User: The target is the minor tail protein from Vibrionaceae.

Target sequence: MTLPVFPPTIRLVMGYEEEVDLGVERTNMDGGIAKQRPKYSLPIVVRKAKVVAVSFADKTAFDRWYIDDLKGAAWFTYQDPLRAGGTVTARFKNPSLTWTMVAGQLWESNVEIESIGGL

Starting nanobody: QVQLQESGGGLVQAGGSLRLSCTVSGRTSLNYVLGWFRQAAGKGREFVAAMYWDLDISYHTDSVKGRFTISKDSAKNTMYLQMNSLKPEDTAVYYCAHRGFGGNGLTPSSFSNWGQGTQVTVSS

The two are predicted to dock like this:
């Protein structure tokens, strides 16, 4: 089964803020240095990004992809511009999609996406 | 912090042309937006044009469409506004402004860093 692909007509603009989480658990010891170990073998990575649609038609097509293919929650693939176009599997962490119409037919949405690995 | 320096303003007759420049220096995020705004006497700042720097996407307000063209020279970190067919109603102080990645929209409040402005005066 092939995952949905982030629509090529939409700009996915990275904010270049990455949160890397290995699920480190800390356990307190008798007054000494806490014991800790990672919970995850691969990190959970959260990235801030912006979705930019340059026309209402593109925005509308993205809405249908988001609603119909992802149902707001499914995993999808995108190309990571920092890592030489490496494919990343991610999903939206946002509970909803909020669009702002800026000028003419330009639309923007601030999003957070999360992945397992993809570093 | 981002620093912006405008130049190229002046006095010109109606129908004439001017080219404004805005040079960007200092620390900025990737994926920023540079905008041109103008402020006529007694009015608020209004949006004129913007460049999504790394996307190479530009937009112009309707009142200047076809007359004004925004462009960039990436090697010089400079944005330009070519203003043709100038009208007396284009008379204003023109500002260059910077919106970092987290910003949203193309209103004056969307932009966090501003140049000093350059006066453009169009006479009849």
């Amino acid at each position: 089964m092939t995952l949905p692909v982030f629509p090529p007509t939409i700009r996915l603009v990275m904010g270049y803020e990455e949160e890397v989480d290995l699920g480190v658990e800390r356990t307190n010891m008798d007054g000494g240095i806490a014991k800790q170990r990672p919970k995850y073998s691969l990190p959970i990575v959260v990235r801030k990004a912006k979705v930019v649609a340059v026309s209402f038609a593109d925005k509308t097509a993205f809405d249908r992809w988001y609603i119909d293919d992802l149902k707001g929650a499914a995993w999808f693939t995108y190309q990571d511009p920092l890592r030489a176009g490496g494919t990343v599997t991610a999903r939206f962490k946002n509970p909803s999609l909020t669009w702002t119409m800026v000028a003419g037919q330009l639309w923007e949405s601030n999003v957070e996406i999360e992945s397992i690995g993809g570093l | 912090q981002v620093q912006l320096q405008e130049s190229g303003g002046g006095l010109v007759q109606a129908g004439g042309s001017l080219r404004l420049s805005c040079t960007v220096s200092g620390r900025t995020s990737l994926n920023y937006v540079l905008g041109w705004f103008r402020q006529a006497a007694g009015k608020g700042r209004e949006f004129v044009a913007a460049m999504y720097w790394d996307l190479d996407i530009s937009y112009h307000t309707d009142s200047v469409k076809g007359r004004f063209t925004i462009s960039k020279d990436s090697a010089k970190n400079t944005m330009y506004l070519q203003m043709n067919s100038l009208k007396p109603e284009d008379t204003a102080v023109y500002y260059c402004a910077h919106r970092g990645f987290g910003g949203n929209g193309l209103t004056p409040s969307s932009f966090s860093n501003w140049g000093q402005g350059t006066q453009v005066t169009v006479s009849s």

Reply: All structures here, and all verdicts on whether binding rises, falls or holds, are computed rather than measured.

User: With each chain numbered sequentially, what do the binder changes N31G and G103R do?

Reply: Computed binding goes up, and this mutant becomes the template. In CDR1, Asn31 lies against target Val13 and hydrogen-bonds to the Met14 backbone, whereas glycine only grazes Val13. In CDR3, Arg103 keeps glycine's backbone bond to target Lys50. Binder Asn104 switches its hydrogen bond from target Thr100 to Lys50, and binder Ser29 meets target Tyr16. Neither change can be credited alone.

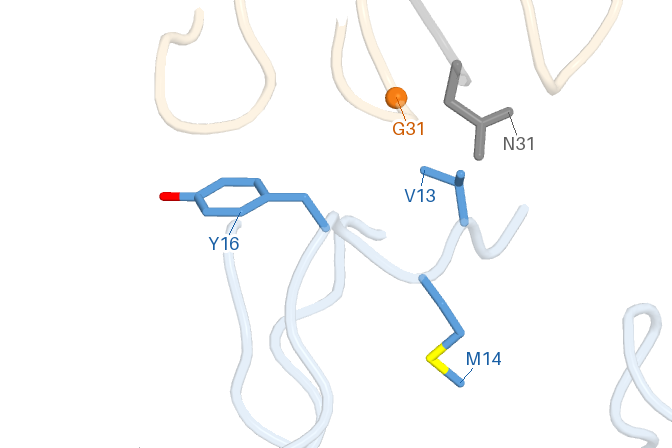
N31G beside target Val13, Met14 and Tyr16, with the old side chain gray, the new orange and target residues blue. Throughout, dashed lines are the polar contacts of just the one model drawn; some don't hold up in repeat predictions, and the text doesn't count them.

User: What about F101P in CDR3?

Reply: It is predicted to bind better and is carried forward. Phenylalanine spreads across target residues 14 to 16 and 48 to 50. Proline rests only on Tyr16, but keeps the backbone bond to target Lys50 and adds one to Asn110, which binder Asn104 now also bonds. A stiffer loop with well-placed hydrogen bonds may outweigh the lost bulk.

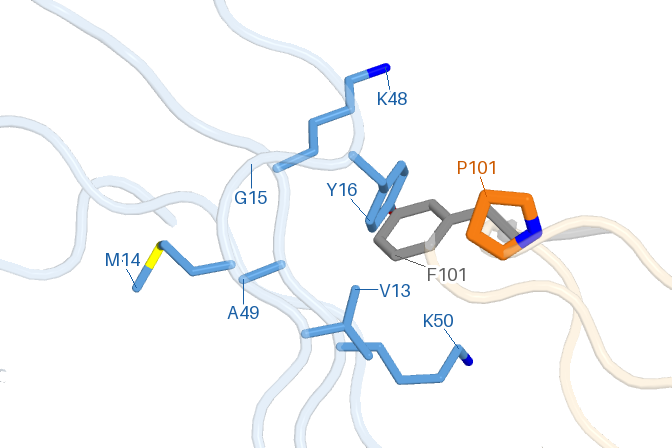
F101P with target Val13 to Tyr16 and Lys48 to Lys50.

User: And D54L with G105I?

Reply: Computed binding drops sharply, so the template stays. Asp54 in CDR2 has no stable target contact, while Gly105 in CDR3 bonds to target Glu108 through its backbone. Isoleucine might crowd that close approach, but the mutant cannot be placed reliably on the target, so its contacts are unknown.

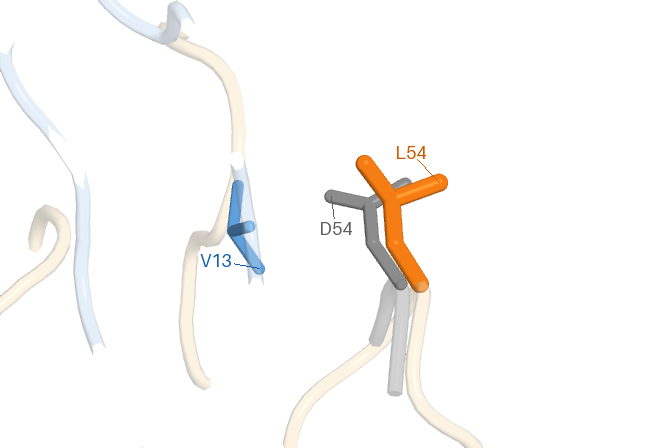
D54L near target Val13, with the mutant overlaid on the template's pose.

User: How does P101R with R103I fare?

Reply: This mutant is predicted to bind worse and is set aside. Arg101 still touches target Tyr16 but lacks proline's backbone bonds to Lys50 and Asn110. Ile103 preserves its position's backbone bond to Lys50. The contacts suggest that losing proline matters, though the changes are not separated.

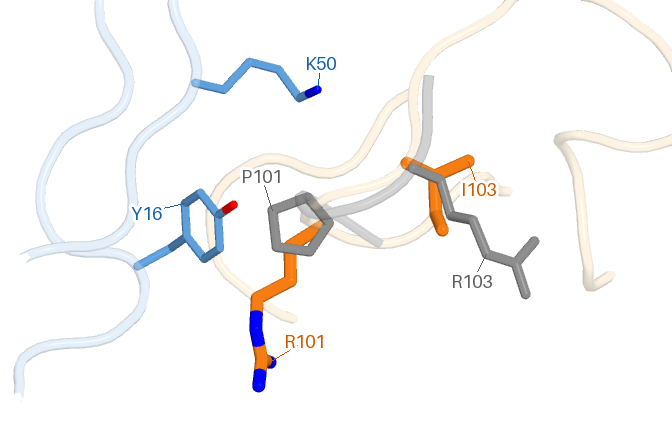
P101R and R103I with target Tyr16 and Lys50.

User: What happens with Y52H and Y59H in CDR2?

Reply: Predicted binding is far worse, and both tyrosines stay. His52 retains the hydrogen bond to target Glu108 but loses tyrosine's packing against target Leu106 and Glu108. His59 still touches target Ala103 and gains a bond to its backbone. Binder Pro101 and Asn104 lose their bonds to target Asn110, though Gly102 gains one. The smaller, more polar rings may cover this partly hydrophobic patch poorly.

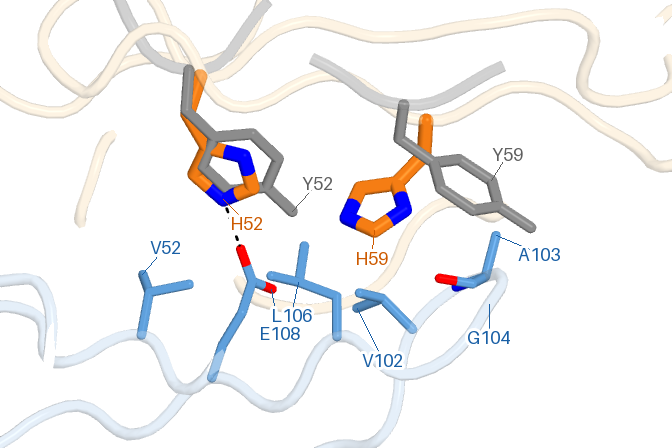
Y52H and Y59H with target Val52, Ala103, Leu106 and Glu108.

User: What about Y52S with G102S?

Reply: Computed binding falls steeply, and neither change is kept. Ser52 has no lasting target contact, giving up both tyrosine's packing and its bond to target Glu108. In CDR3, Gly102 only brushes target Tyr16 and Asn110, while Ser102 makes a backbone bond to Asn110 and binder Pro101 loses its own. The missing ring is a plausible cause.

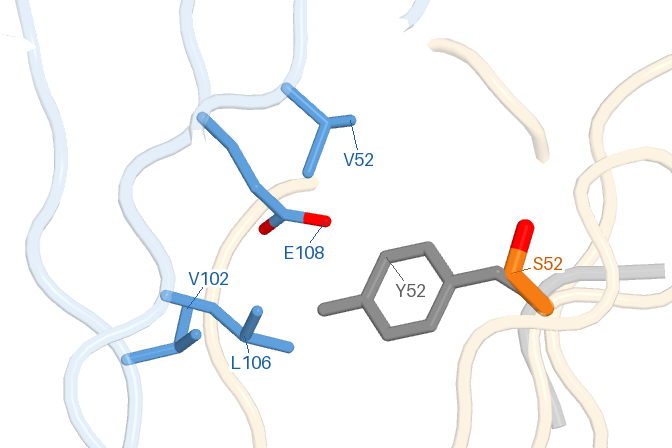
Y52S with target Val52, Val102, Leu106 and Glu108.

User: And L106F in the binder's CDR3?

Reply: Computed binding is about level, so the template stands. Leucine touches target Val102, and the larger phenylalanine also reaches target Leu106. Meanwhile, binder Gly102 replaces Pro101 and Asn104 in bonding to target Asn110. The wider hydrophobic contact brings no clear net gain.

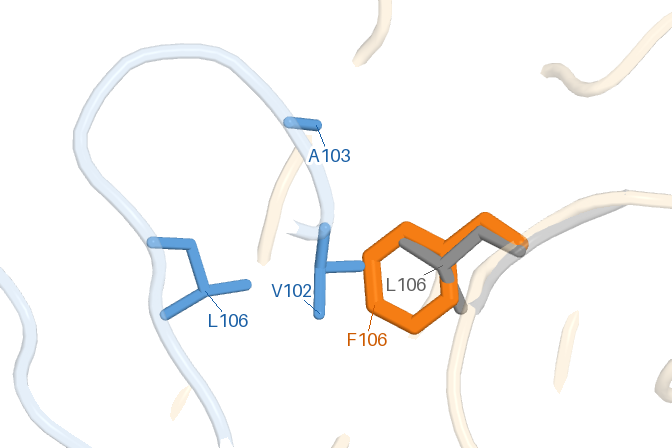
Binder L106F with target Val102, Ala103 and Leu106.

User: What do L30V and G102P do?

Reply: They leave predicted binding much the same and are not adopted. In CDR1, Leu30 sits against target Tyr16 and Leu82, while the shorter valine merely skims Val13 and Tyr16. Pro102 gains a backbone bond to target Asn110 as binder Pro101 loses its bonds to Lys50 and Asn110, and binder Tyr59 reaches target Leu106. Gains and losses may cancel.

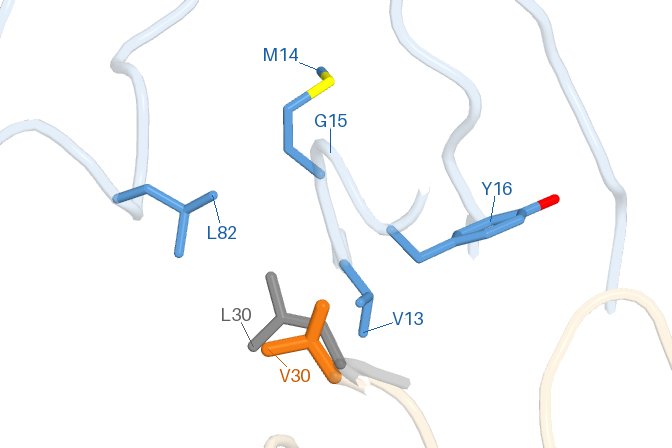
L30V with target Val13 to Tyr16 and Leu82.

User: How about I57D with R103D?

Reply: The mutant is predicted to bind far worse and is dropped. Ile57 in CDR2 covers target Arg11, Val52 and Val54. Aspartate forms a salt bridge with Arg11 but leaves both valines, and binder Leu55 also parts from Val52. Asp103 keeps the backbone bond to target Lys50. The salt bridge may not repay the lost hydrophobic contact, although the charge reversal at 103 could also contribute.

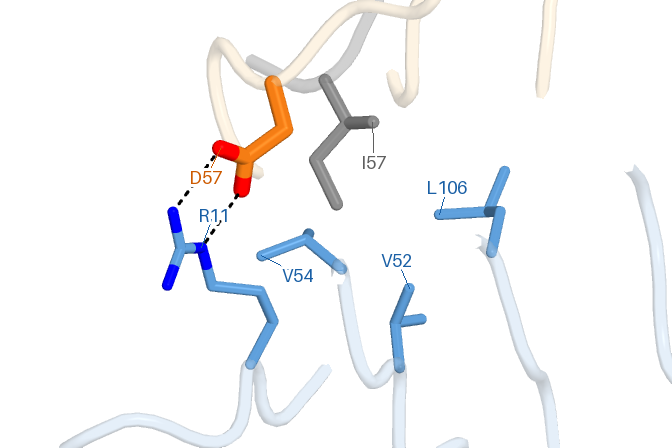
I57D with target Arg11, Val52, Val54 and Leu106.

User: What about L30N with L106F?

Reply: Computed binding rises, making this the new template. Asn30 trades leucine's contacts with target Tyr16 and Leu82 for a hydrogen bond to the Met14 backbone and contact with Gly15. Phe106 extends from target Val102 to Ala103 and Leu106, and binder Tyr59 gains a bond to the backbone of target Gly104. Since L106F alone is neutral, the gain appears to need Asn30, whose amide suits exposed backbone, perhaps in concert with the phenylalanine.

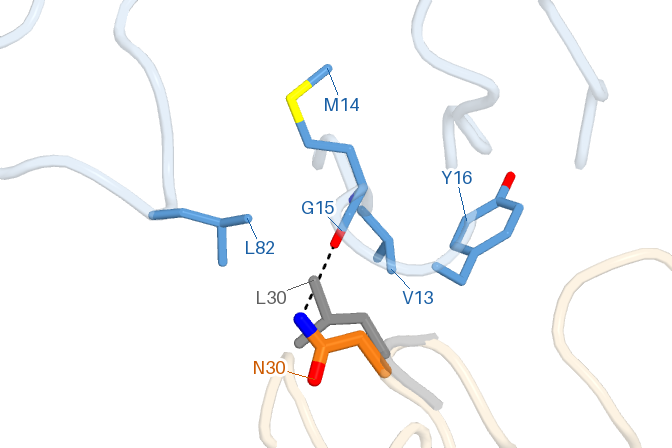
L30N with target Val13 to Tyr16 and Leu82.

User: And V33T in CDR1?

Reply: Predicted binding hardly moves, and valine stays. Neither residue makes a steady contact with the target, and their similar shapes may explain the tolerance. Binder Asn30 shifts its hydrogen bond from the backbone of target Met14 to that of Gly15.

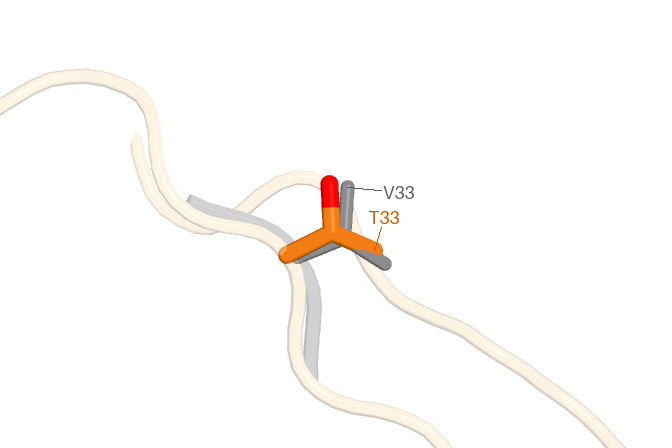
V33T, with no target residue near enough to draw.

User: What comes of R99K with G105L in CDR3?

Reply: Computed binding goes down a long way, so the template holds. Lys99 loses arginine's salt bridge to target Glu108 yet remains near the like charge of target Lys50. Leu105 loses glycine's backbone bond to Glu108 and only grazes target Thr100, Met101 and Val102. Losing both links to Glu108 probably hurts, but either change could dominate.

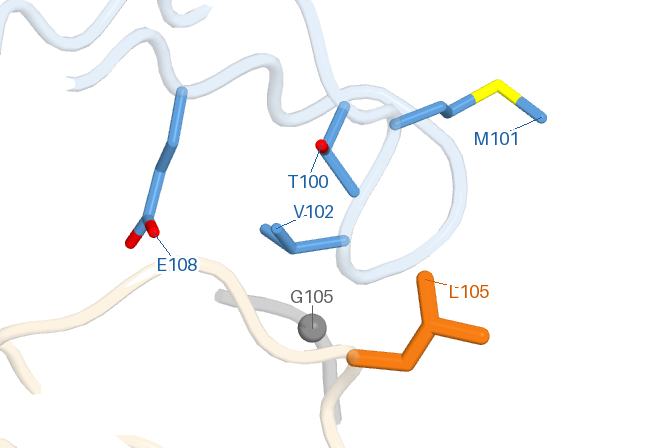
G105L with target Thr100, Met101, Val102 and Glu108.

User: How do L55F and Y59D in CDR2 fare?

Reply: The pair is predicted to bind worse and is not retained. Phe55 keeps leucine's contacts with target Arg11 and Val13 but misses Val52. Asp59 touches target Ala103 and Leu106 but lacks tyrosine's packing and hydrogen bond at target Gly104. A poorer fit at either position could be responsible.

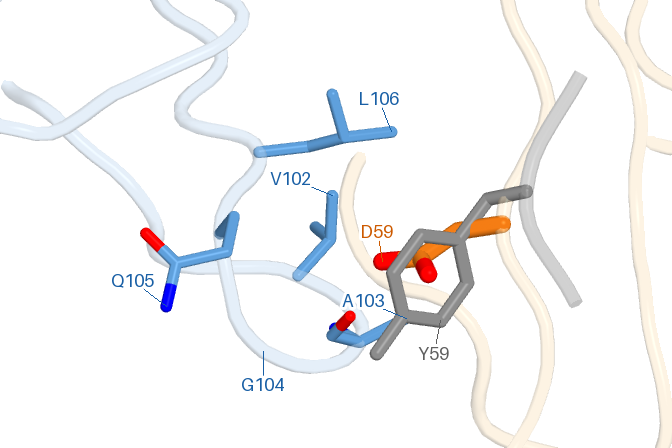
Y59D with target Val102 to Leu106.

User: What does G102S do by itself?

Reply: Computed binding is essentially unchanged, and glycine remains. Both residues bond to target Asn110 through the backbone, which needs no particular side chain. Although the template now differs, this points to Y52S as the source of the earlier pair's large loss.

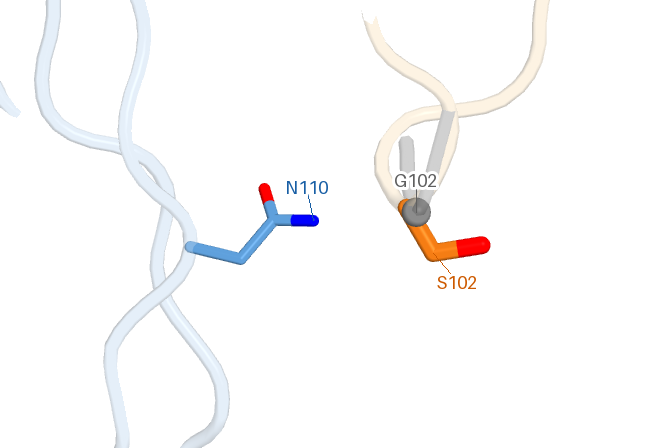
G102S with target Asn110.

User: And L55V with P101R?

Reply: Down goes computed binding, and the template is kept. The shorter Val55 holds target Val13 but no longer reaches Arg11 or Val52. Arg101 stays against target Tyr16 without proline's backbone bond to Lys50, and binder Asn30 loses its bond to target Met14. Both mutants containing P101R fare worse, though neither isolates it.

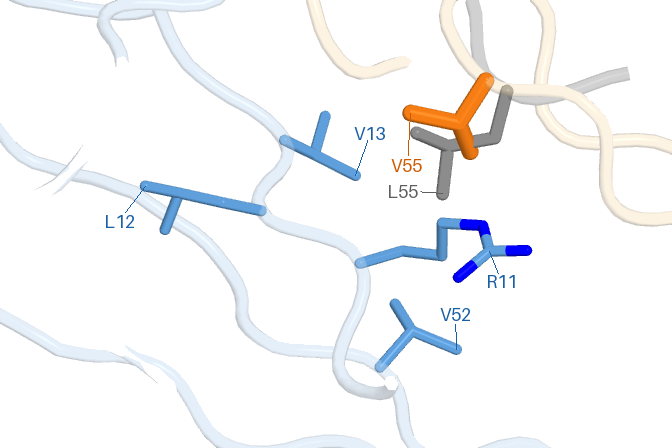
L55V with target Arg11, Leu12, Val13 and Val52.

User: Which design is best overall?

Reply: The template carrying L30N, N31G, F101P, G103R and L106F. It is predicted to bind far better than the starting nanobody, with a confidently modelled interface.

Final sequence: QVQLQESGGGLVQAGGSLRLSCTVSGRTSNGYVLGWFRQAAGKGREFVAAMYWDLDISYHTDSVKGRFTISKDSAKNTMYLQMNSLKPEDTAVYYCAHRGPGRNGFTPSSFSNWGQGTQVTVSS

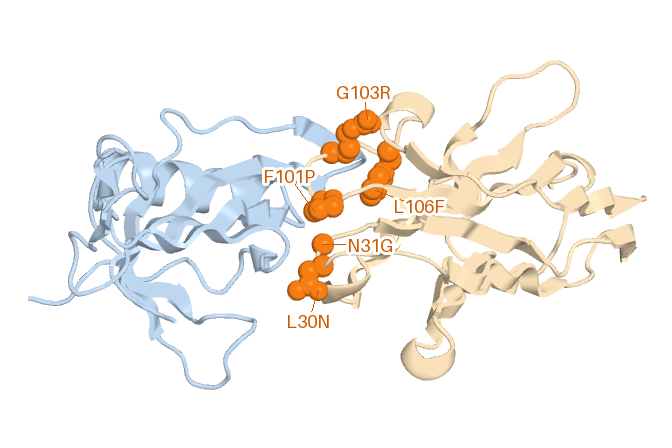
The whole final complex, with the target pale blue, the binder pale orange and side chains that differ from the start as orange spheres.

User: What does this target want from a binder?

Reply: The predictions favor a CDR3 whose backbone hydrogen-bonds to target Lys50, Glu108 and Asn110, with proline at 101 and glycine at 105. Binder Arg99 adds a salt bridge to Glu108, and Asn104 a hydrogen bond to Lys50. Position 102 tolerates serine, and either leucine or phenylalanine at 106 covers target Val102. Arg103 and CDR1's Gly31 are supported only as a pair.

In CDR2, they favor tyrosine at 52 against target Leu106 and Glu108, tyrosine at 59 against target Ala103 and Gly104, and aliphatic Leu55 and Ile57 over target Arg11 and the nearby valines. In CDR1, asparagine at 30 suits the target backbone around Met14.

They argue against shrinking binder Tyr52, adding bulk at 105, replacing Pro101 with arginine, swapping Arg99 for lysine, resizing Leu55, or putting aspartate at 57, 59 or 103. Those warnings come from paired changes, so each residue's share is uncertain.